# Fitting a nanobody to a RelE/StbE family toxin

The site on this target, an addiction module toxin of the RelE/StbE family from Pseudomonadota, posed a problem of mixed chemistry. Its mostly helical surface set leucines, an isoleucine and a proline among acidic side chains and arginines. A binder had to cover the nonpolar parts while finding tolerable surroundings for the charges next door.

Target sequence: MELVWTPRARRAREEAIDYIAQDNPVAALGQLDEIERQTDMLIQHPEMGRPGRVEGTRELVISRTPFIVVYRLRPRARRIELIRFLHGAQQWPKT

Starting nanobody, 113 residues: QVQLQESGGGLVQPGGSLRLSCAASGTISGILFMGWYRQAPGKERELVASIHRTGTTIYAESVEGRFTISRDNVKNTLYLQMNSLKPEDTAMYYCRDYDDFSWGQGTQVTVSS

Predicted complex (target, then binder):
């Protein structure tokens, strides 16, 4: 099972981390470590996230960070796609 | 995806110096964090130093004042200058790109008399 960050999700993650790092590089690095550790768990536990607010997606709340990763499973391709990276208060999808 | 290749490890006497290099296969100027980790036999991999793209550095307490991390965005290379080496610095040293969550293959540093 392969874990893939889509360009949109990767950019959102990088922007969020860069924002934190401008004032607190240590905290930014700590949050990157949590994001990696917890998203890597999806490789062995692809259904550990909750059912997502968009059909066909799931959501992983990244503990000890304010972030949520939206992902979808592609079992025939043996892939997990991380498609959005959100602050927990962020509205998505926009209605 | 950026590929990382470490070099510069070796055998050195206590008090000696080494400079590790991590050559990247692509441009590193946009990478937010890069760093060095080490793993001694029977221990967990631990942070040694990291550097933010603005130049801010973070060091493990055990190496602060002895090691210096730097990055060269022209050569696309990360460095670790290691001075006043001690036997407890003996480990496999790994380069890391935090944006891609990728690791190099490692370079061995052995500090022994």
């Amino acid at each position: 099972m392969e874990l893939v960050w889509t360009p949109r999700a990767r950019r959102a993650r990088e922007e969020a981390i860069d924002y934190i790092a401008q004032d607190n590089p240590v905290a930014a690095l700590g949050q990157l470590d949590e994001i990696e550790r917890q998203t890597d768990m999806l490789i062995q536990h692809p259904e550990m996230g909750r059912p997502g607010r968009v059909e066909g997606t799931r959501e992983l709340v990244i503990s000890r960070t304010p972030f949520i990763v939206v992902y979808r499973l592609r079992p025939r391709a043996r892939r997990i796609e991380l498609i959005r990276f959100l602050h927990g208060a962020q509205q998505w999808p926009k209605t | 995806q950026v590929q990382l290749q470490e070099s510069g490890g070796g055998l050195v006497q206590p008090g000696g110096s080494l400079r590790l290099s991590c050559a990247a296969s692509g441009t590193i100027s946009g990478i937010l964090f890069m760093g060095w980790y080490r793993q001694a036999p029977g221990k967990e991999r631990e942070l040694v130093a990291s550097i933010h793209r603005t130049g801010t550095t973070i060091y493990a307490e055990s190496v602060e004042g002895r090691f210096t991390i730097s990055r060269d965005n022209v050569k696309n290379t990360l460095y670790l200058q290691m001075n006043s080496l001690k036997p407890e610095d003996t480990a496999m040293y790994y380069c890391r790109d935090y944006d891609d969550f990728s690791w190099g293959q490692g370079t061995q540093v052995t500090v022994s008399s």

Positions are numbered sequentially along each chain, with no antibody numbering scheme. Every structure and every effect on binding described here was computed, not measured. Each variant was built from the best design so far, called the parent, and compared with it.

1. With T to S at position 56, the target was predicted to be engaged about as well as by the parent. In CDR2, the binder's T56 had rested against target P25, whereas serine, a methyl group shorter, only grazed it. That small contact apparently contributed little, and the parent kept its threonine.

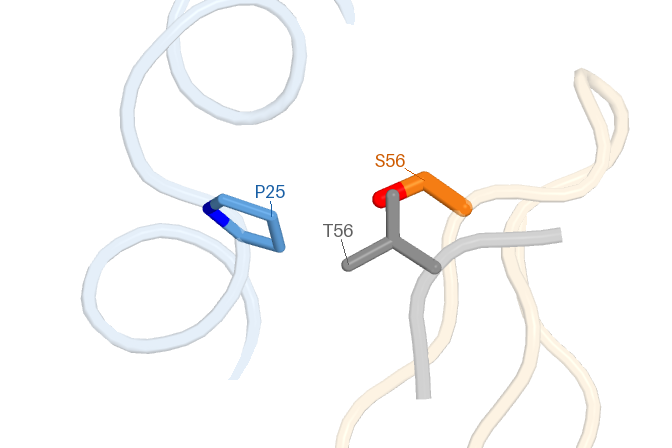
T to S at binder position 56 beside target P25, with the old side chain in gray, the new one in orange and target residues in blue. Each close-up shows one of several predicted models, with close polar atoms joined by dashes; the text follows the consensus of the predictions, so the two can differ.

2. Combining L to F at position 32, F to M at 33 and Y to T at 98 gave a predicted loss of affinity. In CDR1, the binder's F32 kept target E14 and D18 but missed I17, while M33 kept target A21, A28 and L29 but gave up P25 and L32. In CDR3, T98 still met target L29 and L32. Thinner nonpolar coverage may explain the loss, though no single change could be blamed. The set was dropped.

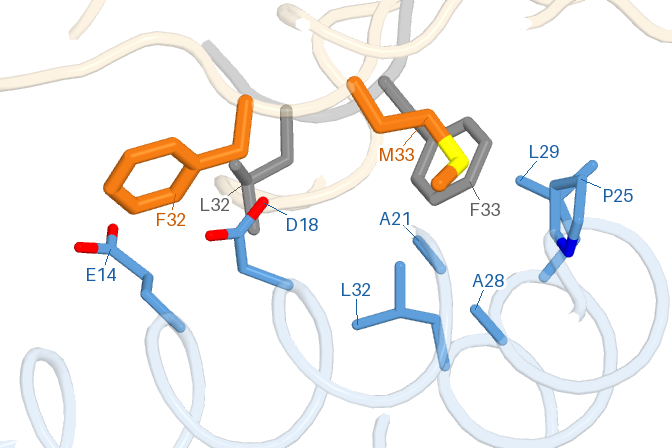
L to F at binder position 32 and F to M at 33, with target E14, D18, A21, P25, A28, L29 and L32.

3. After F to L at position 33 alone, the modelled complex formed less readily. The binder's phenylalanine had spanned target A21, P25, A28, L29 and L32, but leucine reached only L29. The neighboring binder L32 also slipped off target I17. Leucine seemed a poor substitute for the broad ring in these surroundings, so F33 stayed.

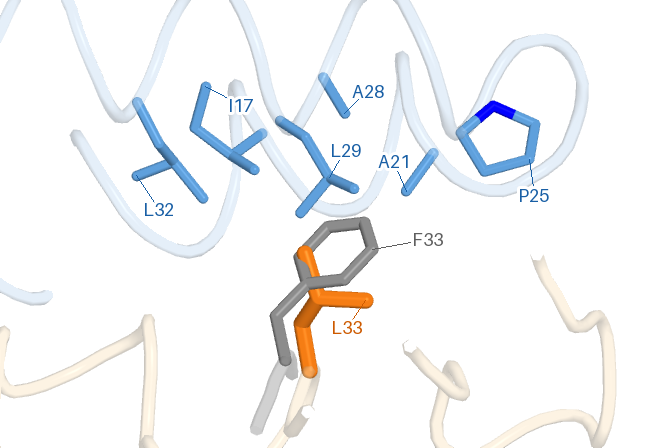
F to L at binder position 33, with target I17, A21, P25, A28, L29 and L32.

4. S to G at position 50, R to L at 96 and F to N at 101 were evaluated together, and the predicted effect on binding was strongly unfavorable. The variant could not be placed reliably on the target. In the parent, S50 in CDR2 had only brushed target L29, but in CDR3, R96 had formed salt bridges with target D33 and E36, and F101 had lain against target W5, R13, L32 and E36. Removing both a charge partner and a large ring was plausibly too much, and the set was discarded.

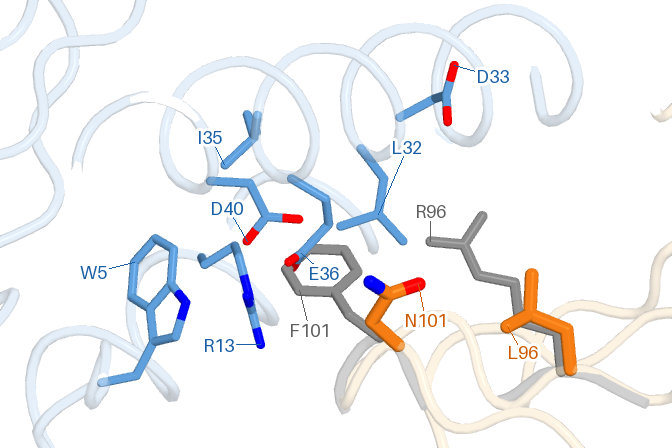
R to L at binder position 96 and F to N at 101, with target W5, R13, L32, D33 and E36 among the residues drawn.

5. By the model's reckoning, D to I at position 99 made a stronger binder than the parent. The CDR3 aspartate had held a negative charge close to target E14. Isoleucine kept the backbone hydrogen bond to target R13 and settled against E14, probably replacing repulsion with useful packing. The binder's R53 also gained a salt bridge to E14, its F33 reached target I17, and its L32 traded target D18 for target L32. This variant became the parent.

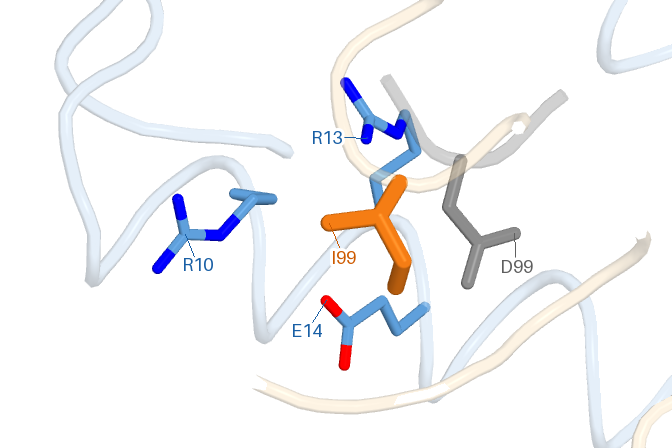
D to I at binder position 99, with target R10, R13 and E14.

6. Introducing S to T at position 29, L to V at 32 and H to Q at 52 gave the target a looser predicted partner. Neither T29 nor V32 in CDR1 made lasting contact, although the binder's L32 had lain against target E14, I17 and L32. In CDR2, Q52 met target P25 in place of histidine's hydrogen bond to D18 and contact with A21. Valine may have been too short, but its effect could not be separated from the others. None was kept.

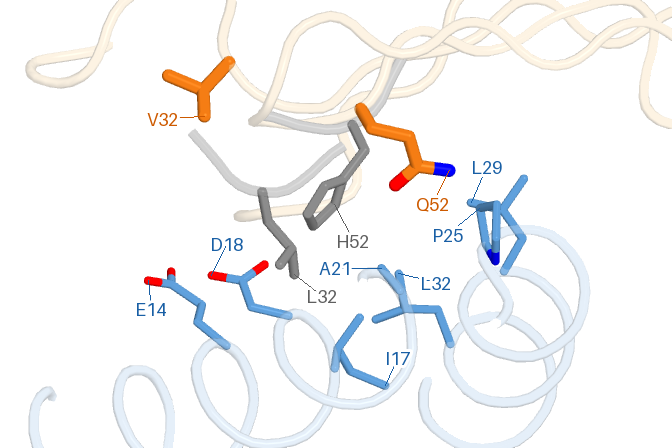
L to V at binder position 32 and H to Q at 52, with target E14, I17, D18, A21, P25 and L32 among the residues drawn.

7. With F to L at position 33, now alongside I99, the target was predicted to be engaged less well than by the parent. Leucine again touched only target L29. The binder's L32 lost target I17 and L32, and its R53 lost the bridge to target E14. The disturbance thus seemed to extend to nearby residues, and the change was set aside.

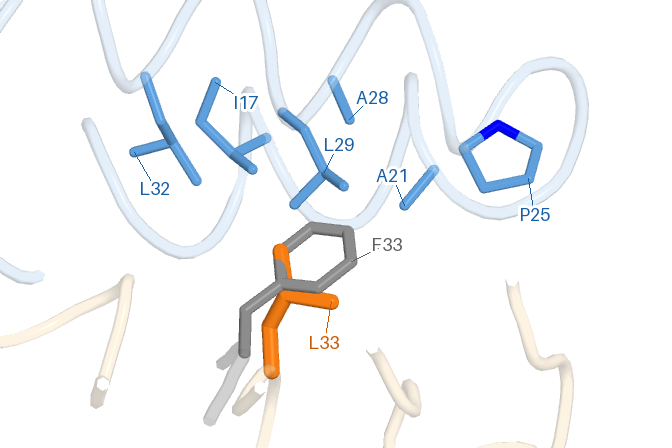
F to L at binder position 33 in the I99 parent, with target I17, A21, P25, A28, L29 and L32.

8. The variant with F to P at position 101 showed a large predicted loss of affinity. Where the binder's ring had covered target W5, R13, L32 and E36, proline only skimmed E36. The binder's Y98 also lost a backbone hydrogen bond to target R13. Proline has little reach and restricts the backbone, and either property could have hurt CDR3. The parent was retained.

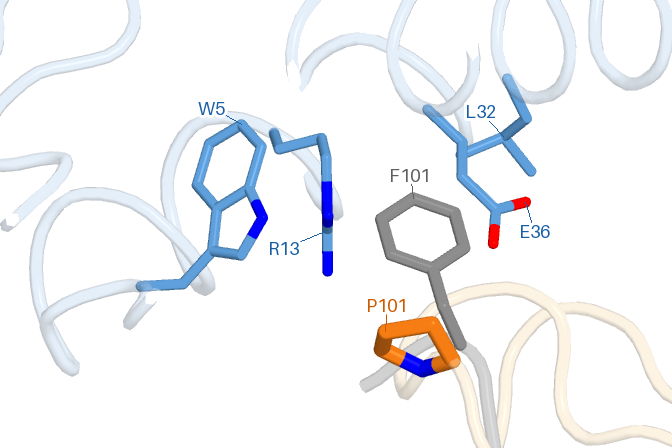
F to P at binder position 101, with target W5, R13, L32 and E36.

9. After F to L at position 33, I to D at 58 and I to Y at 99, the complex was predicted to form far less readily, and no dependable binding arrangement emerged. The parent's I58 in CDR2 had covered target P25, V26 and L29, a nonpolar patch likely to suit aspartate poorly. Leucine at 33 had already fared badly alone, and the effect of tyrosine near target R13 and E14 remained unknown. All were dropped.

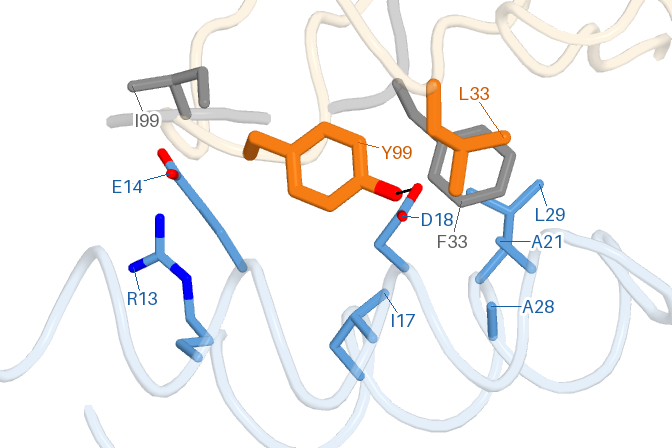
F to L at binder position 33 and I to Y at 99, with target R13, E14, I17, D18, A21, A28 and L29.

10. For I to Y at position 58, the computed verdict on binding was strongly unfavorable. Tyrosine kept target P25 and V26 but lost L29. Over in CDR1, the binder's L32 and F33 both came away from target L32, and the former also left target I17. The longer side chain may have pushed the binder out of register, which would make shape matter here as well as nonpolar character. I58 stayed.

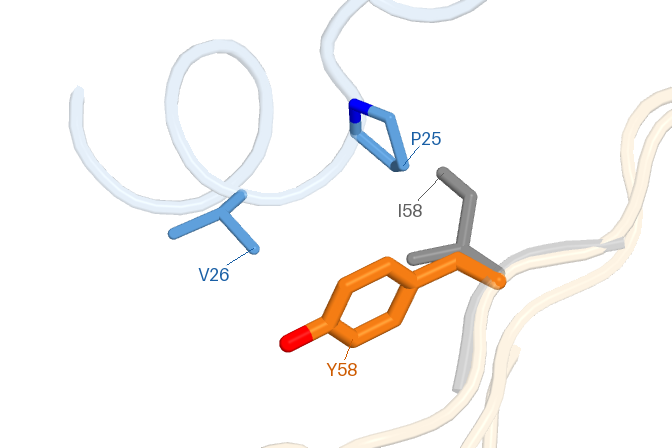
I to Y at binder position 58 near target P25 and V26, with the old binder laid onto the new pose.

11. The model rated the variant with R to N at position 53, T to L at 56 and F to L at 101 a much weaker binder than the parent. It had no trustworthy placement on the target. Asparagine could not supply the positive charge that R53 in CDR2 had offered target E14 and D18, and L101 lacked the ring that had met target R13 and L32. Either could have mattered, as could extra bulk beside target P25. The set was abandoned.

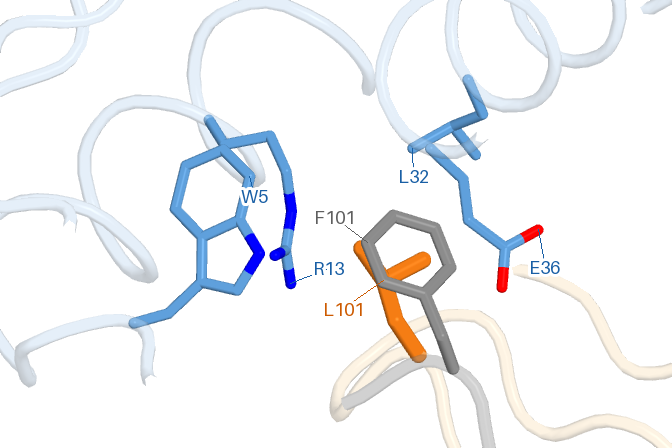
F to L at binder position 101, with target W5, R13, L32 and E36.

12. Making F to N at position 101 on its own gave the target a far looser predicted partner. Asparagine made only glancing contact with target R13 and E36, and the binder's L32 lost target E14, I17 and L32. Since asparagine does not constrain the backbone as proline does, the two results together pointed to a need for the ring's broad nonpolar surface. F101 was kept.

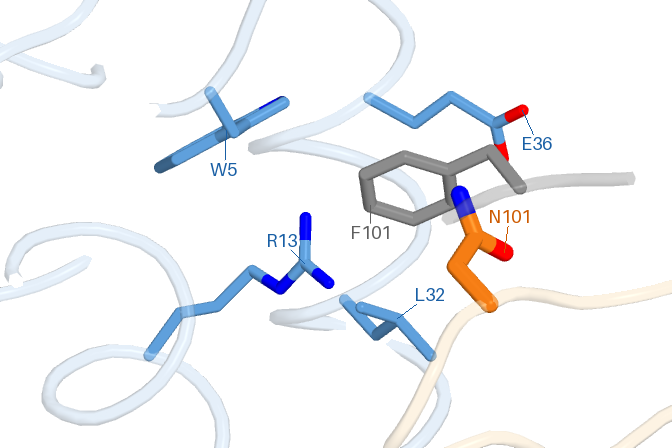
F to N at binder position 101, with target W5, R13, L32 and E36.

13. With R to K at position 96, the target was predicted to be engaged better than by the parent. This parent's arginine had formed a salt bridge with target E36, and lysine did the same. The contacts did not explain the gain, though the slimmer charged group may have fitted more easily. K96 joined I99 in the new parent.

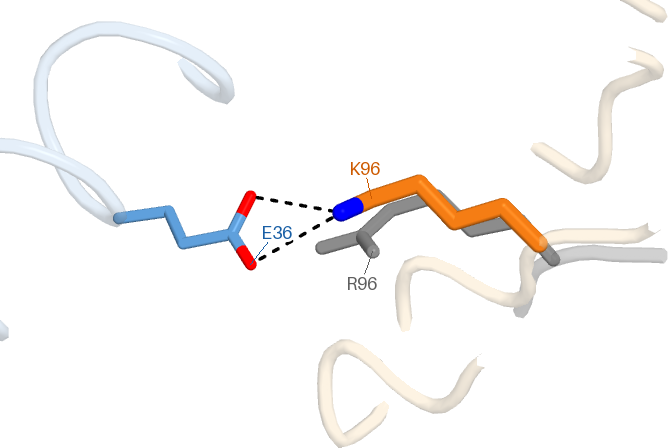
R to K at binder position 96, with target E36.

14. Changing Y to R at position 98 brought a large predicted loss of affinity. Arginine still lay against target L29 and L32 and turned tyrosine's hydrogen bond with target D33 into a salt bridge. However, the backbone hydrogen bond to target R13 disappeared, the binder's L32 left target I17 and L32, and its F33 left target P25. The new charge pair apparently could not make up for the ring and the packing around it, so Y98 stayed.

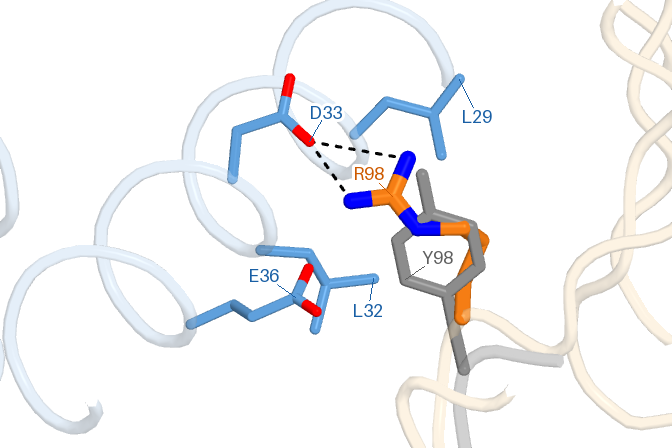
Y to R at binder position 98, with target L29, L32, D33 and E36.

15. After S to A at position 29, L to F at 32 and F to A at 33, the modelled complex formed more readily. Neither alanine held on to the target, while the binder's F32 took over leucine's contacts with target E14, I17 and L32. The binder's I28 gained target R10, its framework L47 reached target L29 and its H52 came against target D18, although F101 left target W5. Shrinking position 33 may have let a ring at 32 settle in, as it had not beside M33 and T98 in variant 2. No change was isolated, and the whole set passed into the new parent.

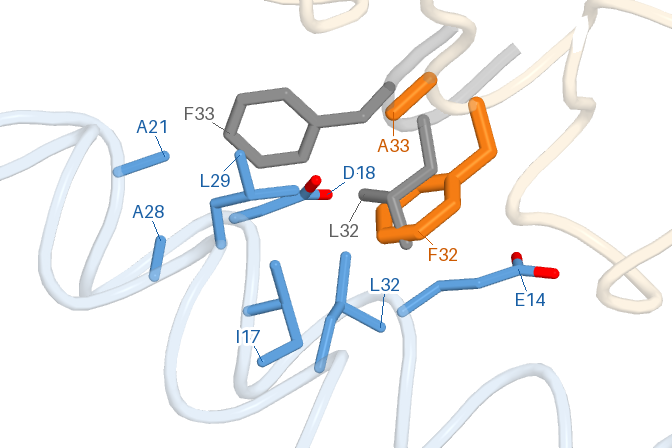
L to F at binder position 32 and F to A at 33, with target E14, I17, D18, A21, A28, L29 and L32.

16. I to D at position 28, F to D at 32 and I to F at 99 were assessed together, with a strongly unfavorable prediction for binding. In CDR1, the binder's D28 lost target R10, while D32 gave up the ring's packing and put a negative charge near target E14. F99 kept target R10 and the backbone hydrogen bond to R13 but lost E14. Repulsion and lost packing at 32 were plausible causes, though neither was tested alone. The parent stood.

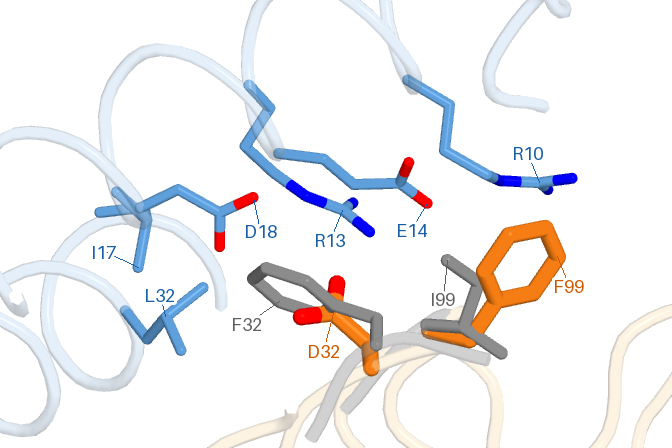
F to D at binder position 32 and I to F at 99, with target R10, R13, E14, I17, D18 and L32.

17. In the model, F to H at position 32 made a much weaker binder than the parent. Histidine stayed against target E14 and I17 and added hydrogen bonds to D18 and the E14 backbone, but no longer reached target L32. The binder's I28 and I99 also lost target R10 and E14, respectively. Burying a polar ring costs it contact with water, and the new bonds seemingly did not repay that cost and the lost packing. F32 remained.

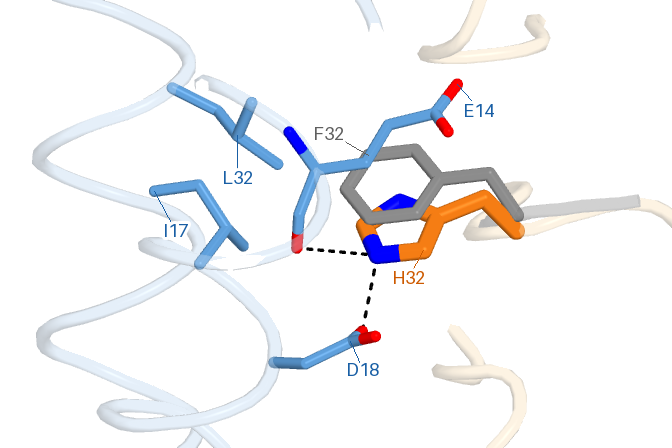
F to H at binder position 32, with target E14, I17, D18 and L32.

18. Putting in I to K at position 28 gave the target a looser predicted partner. The binder's isoleucine had leaned on target R10, whereas lysine found no stable contact. Arginine offers a nonpolar stem to pack against, but its charged tip would be expected to repel lysine. The change was dropped.

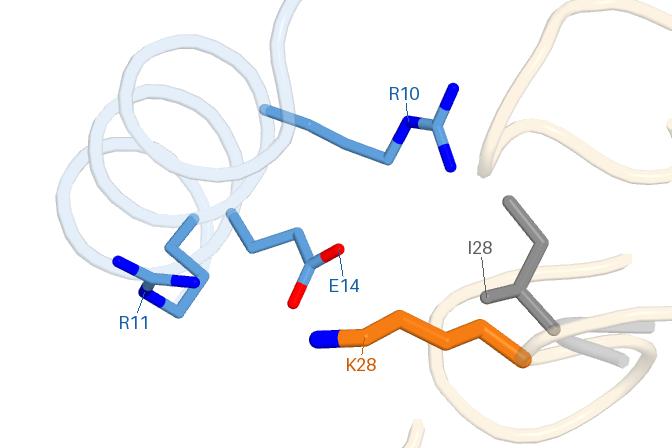
I to K at binder position 28, with target R10, R11 and E14.

19. With I to L at position 28, the target was predicted to be engaged about as well as by the parent. Leucine preserved the contact with target R10, suggesting that nonpolar bulk mattered more here than exact branching. The parent kept its isoleucine.

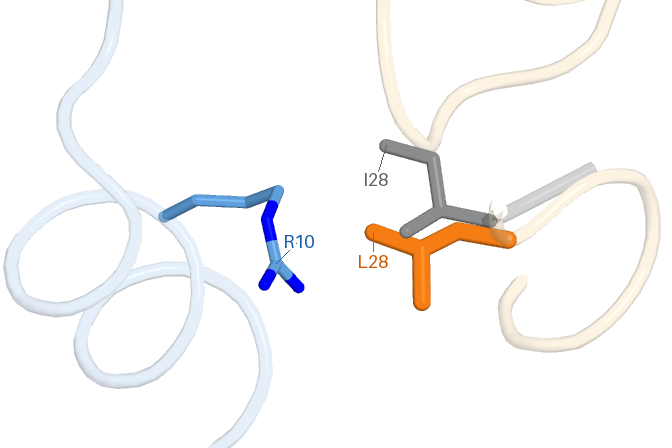
I to L at binder position 28, with target R10.

The best design was variant 15, which carried S to A at position 29, L to F at 32, F to A at 33, R to K at 96 and D to I at 99. It was predicted to bind far better than the starting nanobody, with a confidently modelled interface.

Final sequence: QVQLQESGGGLVQPGGSLRLSCAASGTIAGIFAMGWYRQAPGKERELVASIHRTGTTIYAESVEGRFTISRDNVKNTLYLQMNSLKPEDTAMYYCKDYIDFSWGQGTQVTVSS

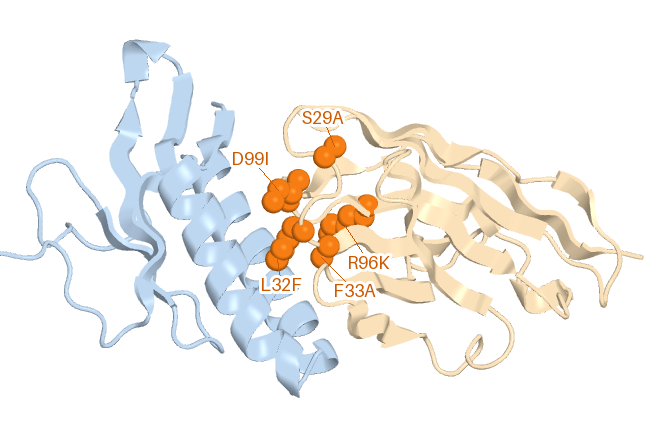
The whole final complex, with the target in pale blue, the binder in pale orange and the side chains that differ from the start as orange spheres.

For this target, the predictions favored broad nonpolar coverage with positive charges facing the acidic residues. Rings carried much of the interface: the binder's F32 against target E14, I17 and L32, Y98 against target L29 and L32, and F101 against target R13, L32 and E36. Aliphatic side chains suited the rest, with I58 on target P25, V26 and L29, I99 on target R10 and E14, and isoleucine or leucine at 28 on target R10. Lysine was preferred to arginine at binder position 96, opposite target E36. The binder's R53 paired with target E14 and D18, and H52 hydrogen bonded to D18, though neither was tested alone.

Binder position 56 accepted threonine or serine, while position 33 depended on context: phenylalanine beat leucine beside the binder's L32, yet the best design paired alanine with F32. The predictions argued against acidic side chains near target E14, lysine at binder position 28, tyrosine at 58, and proline or asparagine at 101. They also disfavored trading the rings at 32 and 98 for more polar side chains, even when that bought a hydrogen bond or a salt bridge.